The target is the cyclic-di-AMP phosphodiesterase GdpP from Eubacteriales, an enzyme that breaks down the bacterial signalling molecule cyclic di-AMP; the chain used here may be only one of its domains. The binder is a nanobody, a single antibody domain that makes most of its contacts through three loops, CDR1, CDR2 and CDR3. Everything said here about structure or binding comes from computation; none of it has been measured.

Target sequence: MKRIFTDDLKVYLMRAEIIKAAQVKNGIAVAKCPPNIEDTVLTAQAADELLNITGIQASFVIVKMDGDAYISGRSLGDINVQVILESLGGGGHMTMAGAKLKSMSLDEATDRLNDAIDKYLREGEK

Starting binder sequence: QVQLQESGGGLVQAGGSLRLSCAASGNISSIDLMGWYRQAPGKEREFVASITTARRTNYADSVKGRFTISRDNAKNTVYLQMNSLKPEDTAVYYCAVFIINFRSEAVSTEYWGQGTQVTVSS

The predicted pose of the binder on its target:
């Protein structure tokens, strides 16, 4: 009866853990996946869900998988996540982008992402 | 490989309405974002509207309140309802889909339709 519901609940709770880990600054959410999550689909879903929260204009979720770090970026349209993630070797679209950071830890990838965000915001202010 | 086919363009008088459709076919299991762009003669292609699989929408300021984007995920088809049309809306309208795939060499892939002409006469 509830096997499929139970599986949906596991996915829901994993996404909730990612969202709970989000740190928000200047309307931009950045979340590192818990170490046991190695699923880029979950990162994309969590990034999209973060945009439902009042005050969040863009979101980034980072996961480590197979020795590499992966970043999913989403935006409501005012922040160009493509520009941010292209500076990290990624690509995509203004409201949806991704990057793969080869042989990089979650913490290193997060630091690189935060630096890219800061550079983007500084250039937009000038 | 994704193929896009737009339809619904044409000639309409100012104040009128048109509904554009774009059907995606081929290897479509991972389409994340579908959208509409337009290009008037002598101008750069510009964003019109986009919609995610979760139906989150985004619109260019010039069309907000007049255009409505929607999608049928089962058919992988996106629609653009264009109301209160103005001569400034005259352009070729392109459908686009965007895919993020970390397993491919290119992280992002985009596909474009051939375009459909919309002409708004005063």
């Amino acid at each position: 009866m509830k096997r499929i519901f139970t599986d949906d609940l596991k996915v829901y709770l994993m996404r909730a853990e990612i969202i709970k880990a989000a740190q928000v600054k200047n309307g931009i959410a950045v979340a590192k996946c818990p170490p046991n999550i190695e699923d880029t689909v979950l990162t994309a879903q969590a990034a999209d869900e973060l945009l439902n929260i009042t005050g969040i204009q863009a979101s980034f979720v980072i996961v480590k998988m197979d020795g590499d770090a992966y970043i999913s970026g989403r935006s409501l349209g005012d922040i160009n996540v493509q520009v941010i993630l292209e500076s990290l070797g990624g690509g995509g679209h203004m409201t949806m982008a991704g990057a793969k950071l080869k042989s990089m830890s979650l913490d290193e990838a997060t630091d690189r992402l935060n630096d890219a965000i800061d550079k983007y915001l500084r250039e937009g202010e000038k | 490989q994704v193929q896009l086919q737009e339809s619904g363009g044409g000639l309409v008088q100012a104040g009128g309405s048109l509904r554009l459709s774009c059907a995606a076919s081929g290897n479509i299991s991972s389409i994340d974002l579908m959208g509409w762009y337009r290009q008037a003669p002598g101008k750069e292609r510009e964003f019109v509207a986009s919609i995610t699989t979760a139906r989150r929408t985004n619109y260019a300021d010039s069309v907000k309140g007049r255009f409505t984007i929607s999608r049928d995920n089962a058919k992988n088809t996106v629609y653009l309802q264009m109301n209160s049309l103005k001569p400034e809306d005259t352009a070729v309208y392109y459908c686009a889909v965007f895919i993020i795939n970390f397993r491919s060499e290119a992280v992002s892939t985009e596909y474009w339709g051939q375009g459909t002409q919309v002409t708004v006469s005063s």

Residues are numbered sequentially along each chain, so the nanobody numbers do not follow an antibody scheme.

The site on the target combines a helical stretch containing Asp48 and Leu51, strands containing Tyr70 and Met96 to Ala99, and a glycine-rich loop leading to His93. It offers oily patches, one prominent negative charge, and glycines with no side chain to grip. In the starting model, binder Arg56 (CDR2) forms a salt bridge with target Asp48, while binder Phe102 (CDR3) packs against target Thr40, Tyr70, Gly98 and Ala99. This starting design is the first template; a variant replaces it only if predicted to bind better.

Variant 1: I31P, A54V, R55G, N58Y

Problem: What happens to binding when I31P in CDR1 is combined with A54V, R55G and N58Y in CDR2?

Solution: It likely goes up, and this variant becomes the template. The clearest change is at position 58. Asn58 hydrogen-bonds to the backbone of target Leu76; Tyr58 instead bonds to the backbone of Ser75 and packs on Leu76 and Thr95. The larger aromatic ring probably covers more of the target. Positions 31 and 55 make no steady contact before or after, and residue 54 only grazes Asp48 either way. The four substitutions arrive together, so the gain cannot be assigned to one.

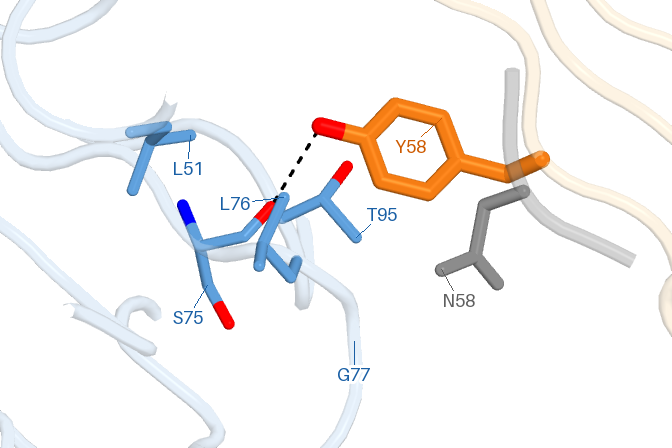
Close-up of N58Y, with the old side chain in gray, the new one in orange, and target residues including Ser75, Leu76 and Thr95 in blue. Only one of the repeated predictions is pictured each time, with dashes for its possible hydrogen bonds; the discussion ignores those that don't recur across predictions.

Variant 2: F102K

Problem: Is F102K, a single substitution in CDR3, expected to increase the affinity of the binder for the target?

Solution: No; a large decrease is expected, and the template stays as it is. Phe102 packs on target Thr40, Tyr70, Gly98 and Ala99. With Lys102, the model no longer settles on a reliable placement of the binder. A likely reason is that lysine puts a charge where an aromatic ring was packed. Since nothing else changes, the predicted loss belongs to this substitution.

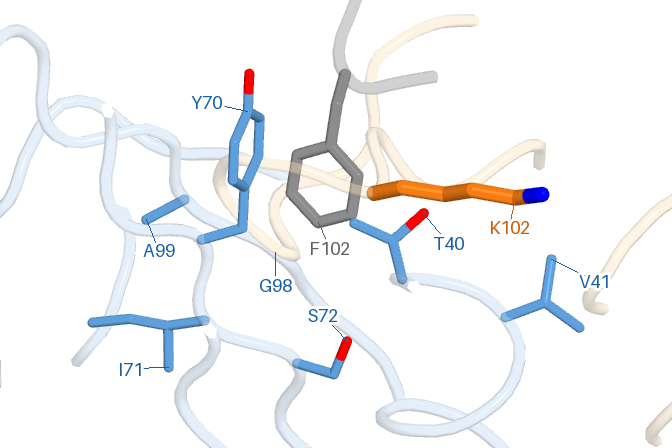
Close-up of F102K, with the variant laid onto the earlier design's pose and target residues including Thr40, Tyr70, Gly98 and Ala99.

Variant 3: S30Y, D32N, S108A

Problem: Tag the variant carrying S30Y and D32N in CDR1 and S108A in CDR3 with one of: better, worse, tie.

Solution: Better, by prediction, so all three substitutions enter the template. Ser30 has no steady contact, whereas Tyr30 packs on target Val41, Ala44 and Gln45 and hydrogen-bonds to Asp48 and to the backbone of Gln45. Tyrosine's size and hydroxyl plausibly account for those new contacts. There are costs too: Asn32 touches Met96 less than Asp32 does, Ala108 swaps a hydrogen bond to the Gly92 backbone for packing on Gly91, and binder Thr52 loses Met96. Binder Pro31 gains Arg74 and Met96. The separate contributions remain unknown.

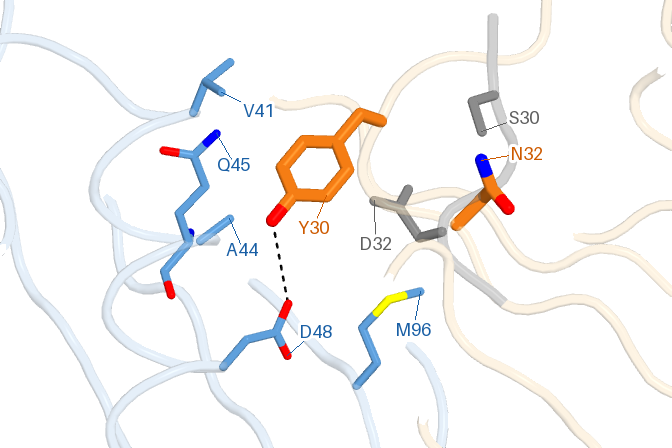
Close-up of S30Y and D32N, with the old binder laid onto the new pose and target residues Val41, Ala44, Gln45, Asp48 and Met96.

Variant 4: Y30L, P31V, Y58I, F98W

Problem: Can you please tell me, is the variant with Y30L and P31V in CDR1, Y58I in CDR2 and F98W in CDR3 better, worse, or the same as the template for binding the target?

Solution: About the same, according to the prediction, so the template is kept. Leu30 loses nearly everything Tyr30 holds, leaving only a light touch on target Val41. Val31 keeps Ala44 but gives up Arg74 and Met96. Ile58 keeps its packing on Leu76 and Thr95 without the hydrogen bond to Ser75, and Trp98 still packs on His93, as Phe98 does. Binder Ile100 gains Gly98. The contacts alone do not show why so many losses leave the prediction level.

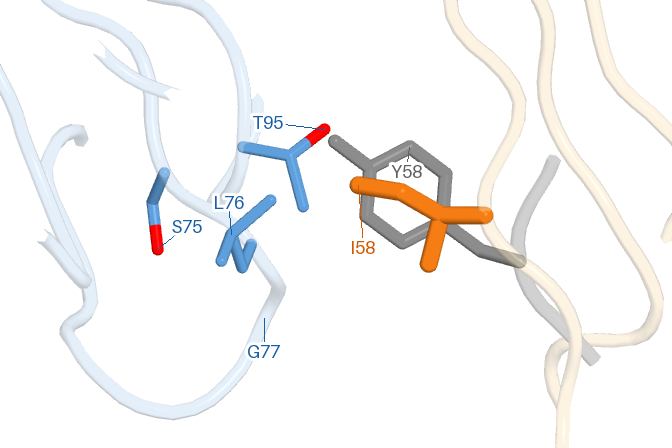
Close-up of Y58I, with target residues Ser75, Leu76, Gly77 and Thr95.

Variant 5: Y30E, L33S, Y58S, I100L

Problem: Is binding to the target enhanced by the variant with Y30E and L33S in CDR1, Y58S in CDR2 and I100L in CDR3?

Solution: No, it is predicted to be strongly diminished, and the template is unchanged. In the template, Tyr30 bonds to target Asp48, Leu33 packs on His93 and Met96, Tyr58 holds the Ser75 to Thr95 area, and Ile100 packs on Met96 and Ala97. The variant has no dependable modelled pose, so its new contacts cannot be read. Glu30 may contribute by placing a negative charge near Asp48, but four substitutions share the result.

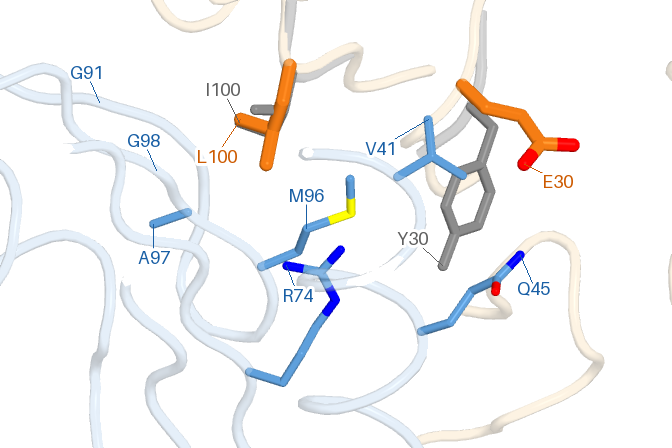
Close-up of I100L and Y30E, with target residues including Val41, Gln45, Met96 and Ala97.

Variant 6: V107Y

Problem: What happens to binding in the V107Y variant, a single substitution in CDR3?

Solution: It likely goes down, and the template stands. Val107 packs on target Gly98; Tyr107 packs on Gly90 and Lys100 instead. Binder Phe102 also picks up Ile71 and Ser72, yet binder Leu33 loses Met96 and binder Ala108 loses Gly91. The bulkier ring probably disturbs its neighbors, so new contacts do not bring a predicted gain.

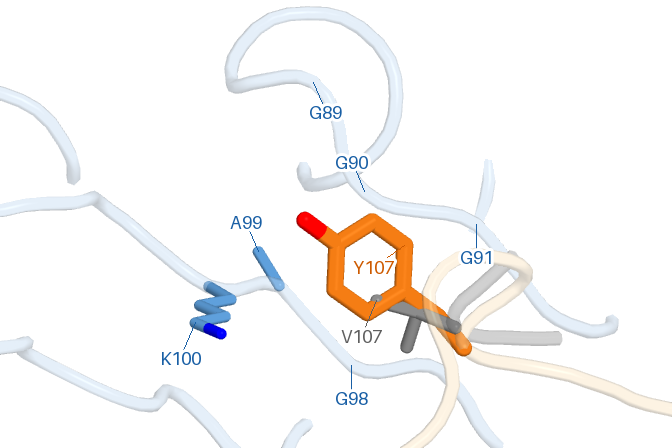
Close-up of V107Y, with target residues including Gly90, Gly98 and Lys100.

Variant 7: Y30G, R56H, Y58N

Problem: Is the variant with Y30G in CDR1 and R56H and Y58N in CDR2 expected to increase the affinity of the binder for the target?

Solution: No; a decrease is expected, and the template is retained. Gly30 has none of Tyr30's contacts with target Val41, Ala44, Gln45 and Asp48. His56 keeps Leu51 and the hydrogen bond to Asn52 but loses Leu76. Asn58 only grazes the region where Tyr58 packs and bonds, and binder Pro31 loses Arg74 and Met96. All three replacements are smaller, which probably explains the thinner interface, though their shares cannot be separated.

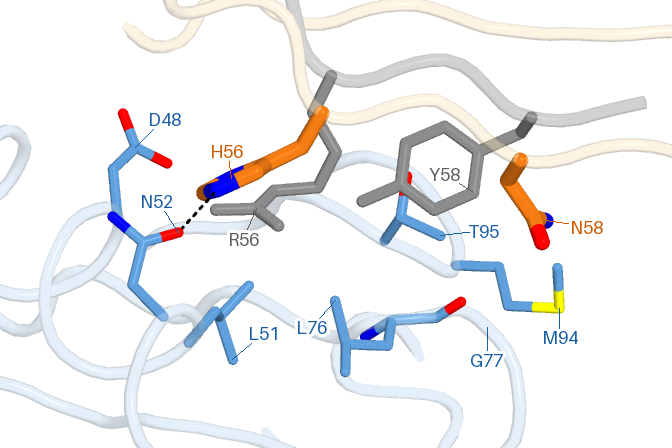
Close-up of R56H and Y58N, with target residues including Leu51, Asn52, Leu76 and Thr95.

Variant 8: Y30W, V54A, F102N

Problem: Tag the variant with Y30W in CDR1, V54A in CDR2 and F102N in CDR3 with one of: better, worse, tie.

Solution: Worse, and by a wide margin in the prediction; the template does not change. Tyr30 and Phe102 both make broad contacts in the template, while Val54 only brushes target Asp48. The variant's position on the target is too uncertain to compare contacts. Asn102 is a plausible contributor, since a polar side chain replaces an aromatic one beside Tyr70, but the test does not isolate it.

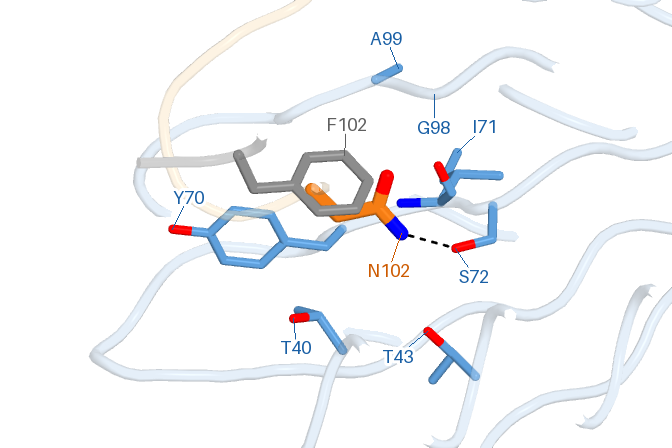
Close-up of F102N, with target residues including Thr40, Tyr70, Gly98 and Ala99.

Variant 9: R56S, I100N, F102N

Problem: Can you please tell me, is the variant with R56S in CDR2 and I100N and F102N in CDR3 better, worse, or the same as the template for binding the target?

Solution: Much worse, the model predicts, so the template carries on. Arg56 packs on target Leu51 and Leu76 and bonds to Asn52, Ile100 packs on Met96 and Ala97, and Phe102 covers Thr40, Tyr70, Gly98 and Ala99. No trustworthy arrangement emerges once all three change. Two oily side chains become polar here, which probably weakens the CDR3 packing; the share due to Ser56 is unknown.

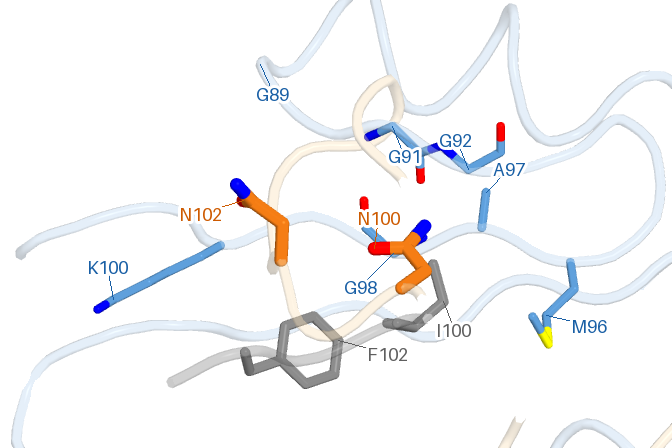
Close-up of F102N and I100N, with the variant laid onto the earlier design's pose and target residues including Met96, Ala97 and Gly98.

Variant 10: S104R

Problem: Is binding to the target enhanced by the S104R variant, a single substitution in CDR3?

Solution: Yes, it is predicted to be strongly enhanced, and Arg104 joins the template. Yet neither Ser104 nor Arg104 makes a steady contact with the target. Nearby, binder Ile100 gains packing on Gly98 while binder Val107 loses it. These small shifts do not explain so large an improvement, and its cause stays open.

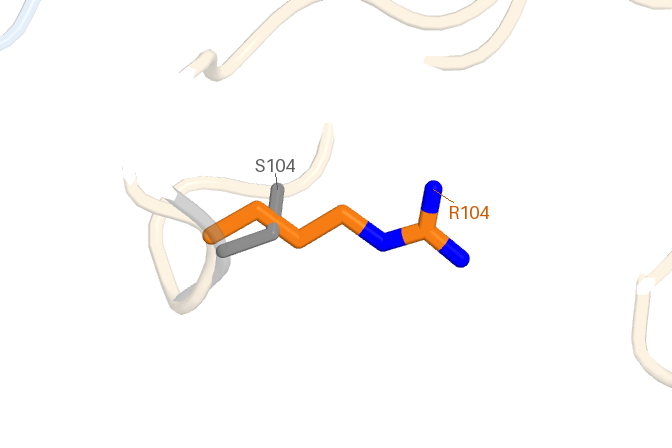
Close-up of S104R, where no target residue is close enough to be drawn.

Variant 11: Y30K, N32G, R56S, Y58F

Problem: What happens to binding when Y30K and N32G in CDR1 are combined with R56S and Y58F in CDR2?

Solution: It likely goes down sharply, and the template remains in place. Arg56 hydrogen-bonds to target Asn52 and to the backbone of Asp48, and packs on Leu51 and Leu76. Tyr30 and Tyr58 add both packing and hydrogen bonds, while Asn32 barely meets Met96. The variant gives no clear pose. Ser56 is short and uncharged, so it probably cannot replace arginine, but the other three substitutions may matter as well.

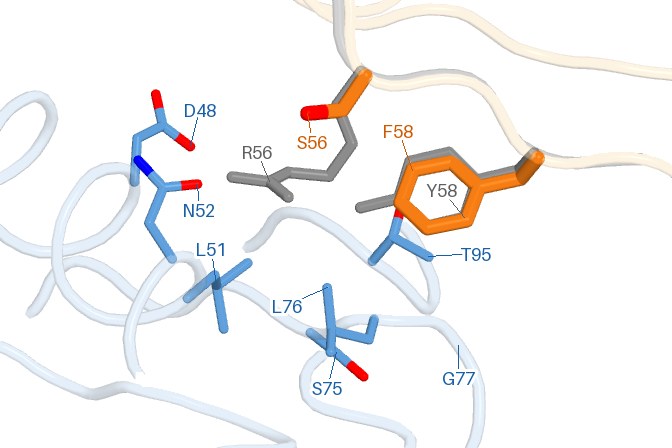
Close-up of Y58F and R56S, with the variant laid onto the earlier design's pose and target residues including Asp48, Leu51, Asn52 and Ser75.

Variant 12: L33N, Y58F, F102L, A108Q

Problem: Is the variant with L33N in CDR1, Y58F in CDR2 and F102L and A108Q in CDR3 expected to increase the affinity of the binder for the target?

Solution: No; a large decrease is expected, and the template holds. Leu33 packs on target His93 and Met96, Tyr58 on Leu76 and Thr95, Phe102 around Tyr70, and Ala108 on Gly91. The modelled placement breaks down with all four changed. Leu102 is still oily but lacks an aromatic ring, which may weaken the packing; the blame cannot be divided.

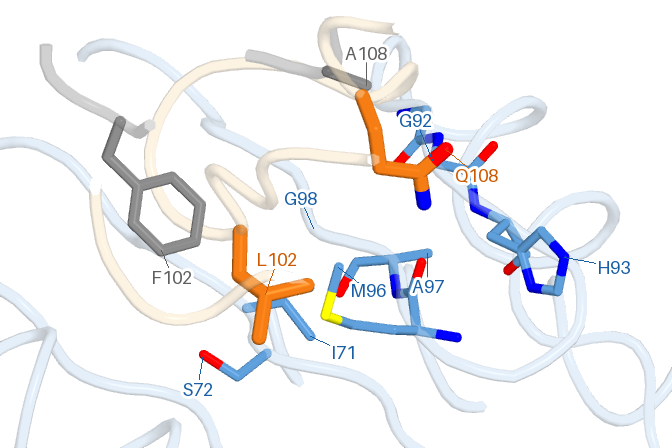
Close-up of F102L and A108Q, with the variant laid onto the earlier design's pose and target residues including Ile71, Gly91, Gly92 and Gly98.

Variant 13: P31L, L33I, Y58V, F102W

Problem: Tag the variant with P31L and L33I in CDR1, Y58V in CDR2 and F102W in CDR3 with one of: better, worse, tie.

Solution: Worse, with a large predicted drop, so the template is kept. Pro31 packs on target Ala44, Arg74 and Met96, and Leu33, Tyr58 and Phe102 hold their usual places. Every replacement is nonpolar, yet the model finds no convincing pose. Trp102 may simply be too large for the space Phe102 fills, though any of the four could be responsible.

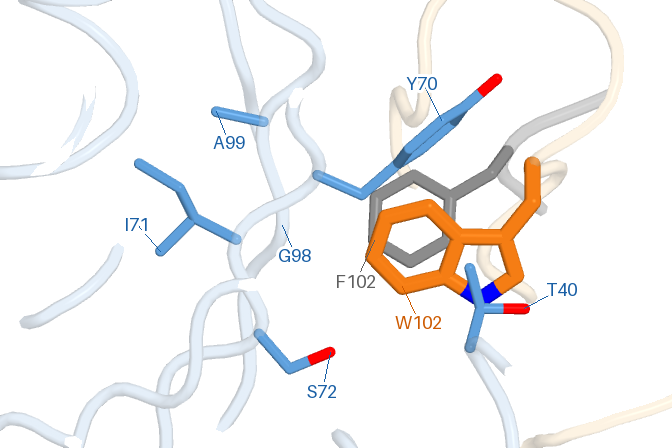
Close-up of F102W, with target residues including Thr40, Tyr70, Gly98 and Ala99.

Variant 14: R56D

Problem: Can you please tell me, is the R56D variant, a single substitution in CDR2, better, worse, or the same as the template for binding the target?

Solution: Much worse, by prediction, and the template stays. Arg56 bonds to target Asn52 and the Asp48 backbone and packs on Leu51 and Leu76. Asp56 leaves no well-defined pose. It reverses the charge close to target Asp48, so repulsion is a likely cause. This substitution stands alone, so the predicted loss is its own.

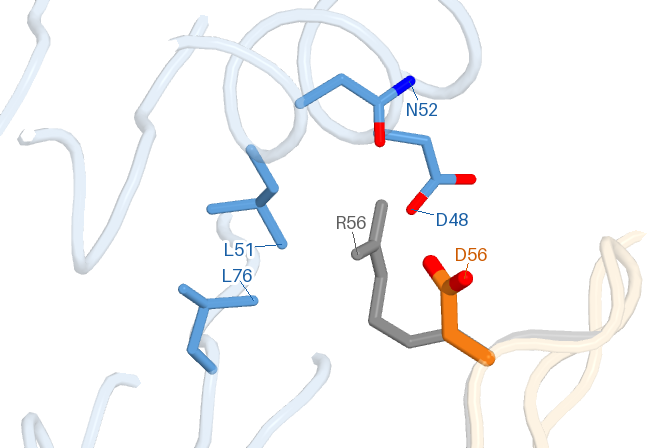
Close-up of R56D, with the variant laid onto the earlier design's pose and target residues Asp48, Leu51, Asn52 and Leu76.

Variant 15: Y30N, I100L, F102R, V107L

Problem: Is binding to the target enhanced by the variant with Y30N in CDR1 and I100L, F102R and V107L in CDR3?

Solution: No, it is predicted to be greatly diminished, and the template is untouched. Ile100 packs on target Met96, Ala97 and Gly98, next to the surface held by Phe102; Tyr30 grips the helix, and Val107 makes only light contact. The variant's pose cannot be relied on. Arg102 probably hurts by bringing charge into an aromatic packing spot, but the other changes may add to the loss.

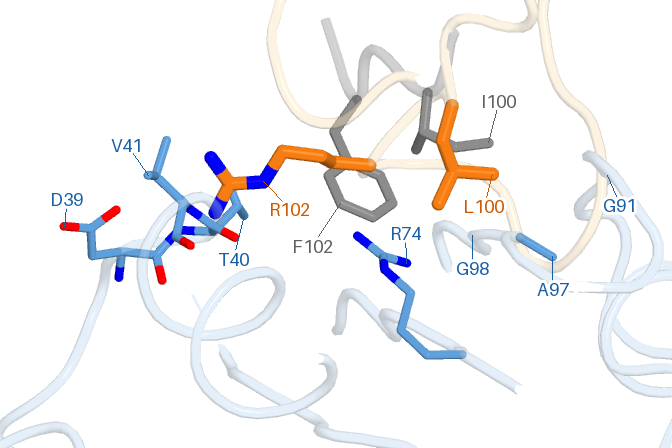
Close-up of F102R and I100L, with the variant laid onto the earlier design's pose and target residues including Thr40, Val41, Ala97 and Gly98.

Variant 16: R56T, I99F, I100W

Problem: What happens to binding when R56T in CDR2 is combined with I99F and I100W in CDR3?

Solution: It likely goes down a great deal, and the template is not replaced. Arg56 has its bonds and packing around target Asp48, Leu51, Asn52 and Leu76; Ile100 packs on Met96, Ala97 and Gly98; Ile99 just reaches Met96. No stable picture of the variant's interface appears. Thr56 lacks arginine's length and charge, a probable weakness, but the two larger CDR3 side chains could be equally to blame.

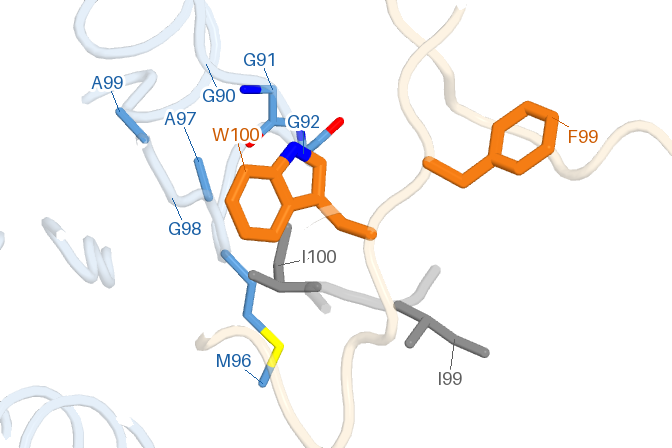
Close-up of I100W and I99F, with target residues including Met96, Ala97, Gly98 and Ala99.

The best design

The overall best is the S104R variant, which also carries I31P, A54V, R55G, N58Y, S30Y, D32N and S108A. It is predicted to bind far better than the starting design.

Final binder sequence: QVQLQESGGGLVQAGGSLRLSCAASGNISYPNLMGWYRQAPGKEREFVASITTVGRTYYADSVKGRFTISRDNAKNTVYLQMNSLKPEDTAVYYCAVFIINFRREAVATEYWGQGTQVTVSS

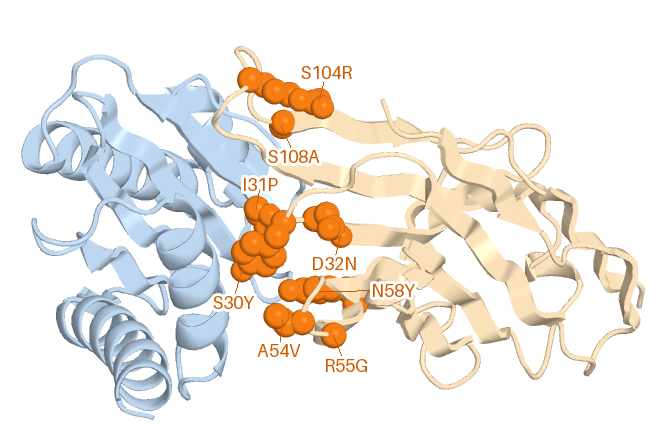
The whole final complex, with the target in pale blue, the binder in pale orange, and the side chains that differ from the start as orange spheres.

What this target wants from a binder

The predictions favor an aromatic side chain of phenylalanine's size at binder position 102, facing target Thr40, Tyr70, Gly98 and Ala99. Lysine fails there on its own; asparagine, leucine, tryptophan and arginine appear only in losing combinations. They also favor arginine at position 56, beside target Asp48, Leu51 and Asn52. Aspartate alone is strongly unfavorable, while histidine, serine and threonine fall in mixed variants that lose.

Around target Met96, oily side chains at positions 33 and 100 look suitable, but their replacements were never tested alone. Tyrosines at 30 and 58 add packing and hydrogen bonds and arrive in improved variants, yet a combination with leucine at 30 and isoleucine at 58 ties, so neither tyrosine is proven essential. Position 98 seems to accept either phenylalanine or tryptophan against His93, on the evidence of that same tie.

Near the glycines, small side chains look safer: tyrosine at 107 is predicted to hurt by itself, and alanine at 108 sits in the best design. Arginine at 104 is strongly favored without touching the target, a reminder that visible contacts do not account for every predicted gain. Above all, the predictions advise against putting charge at 102 or a negative charge at 56.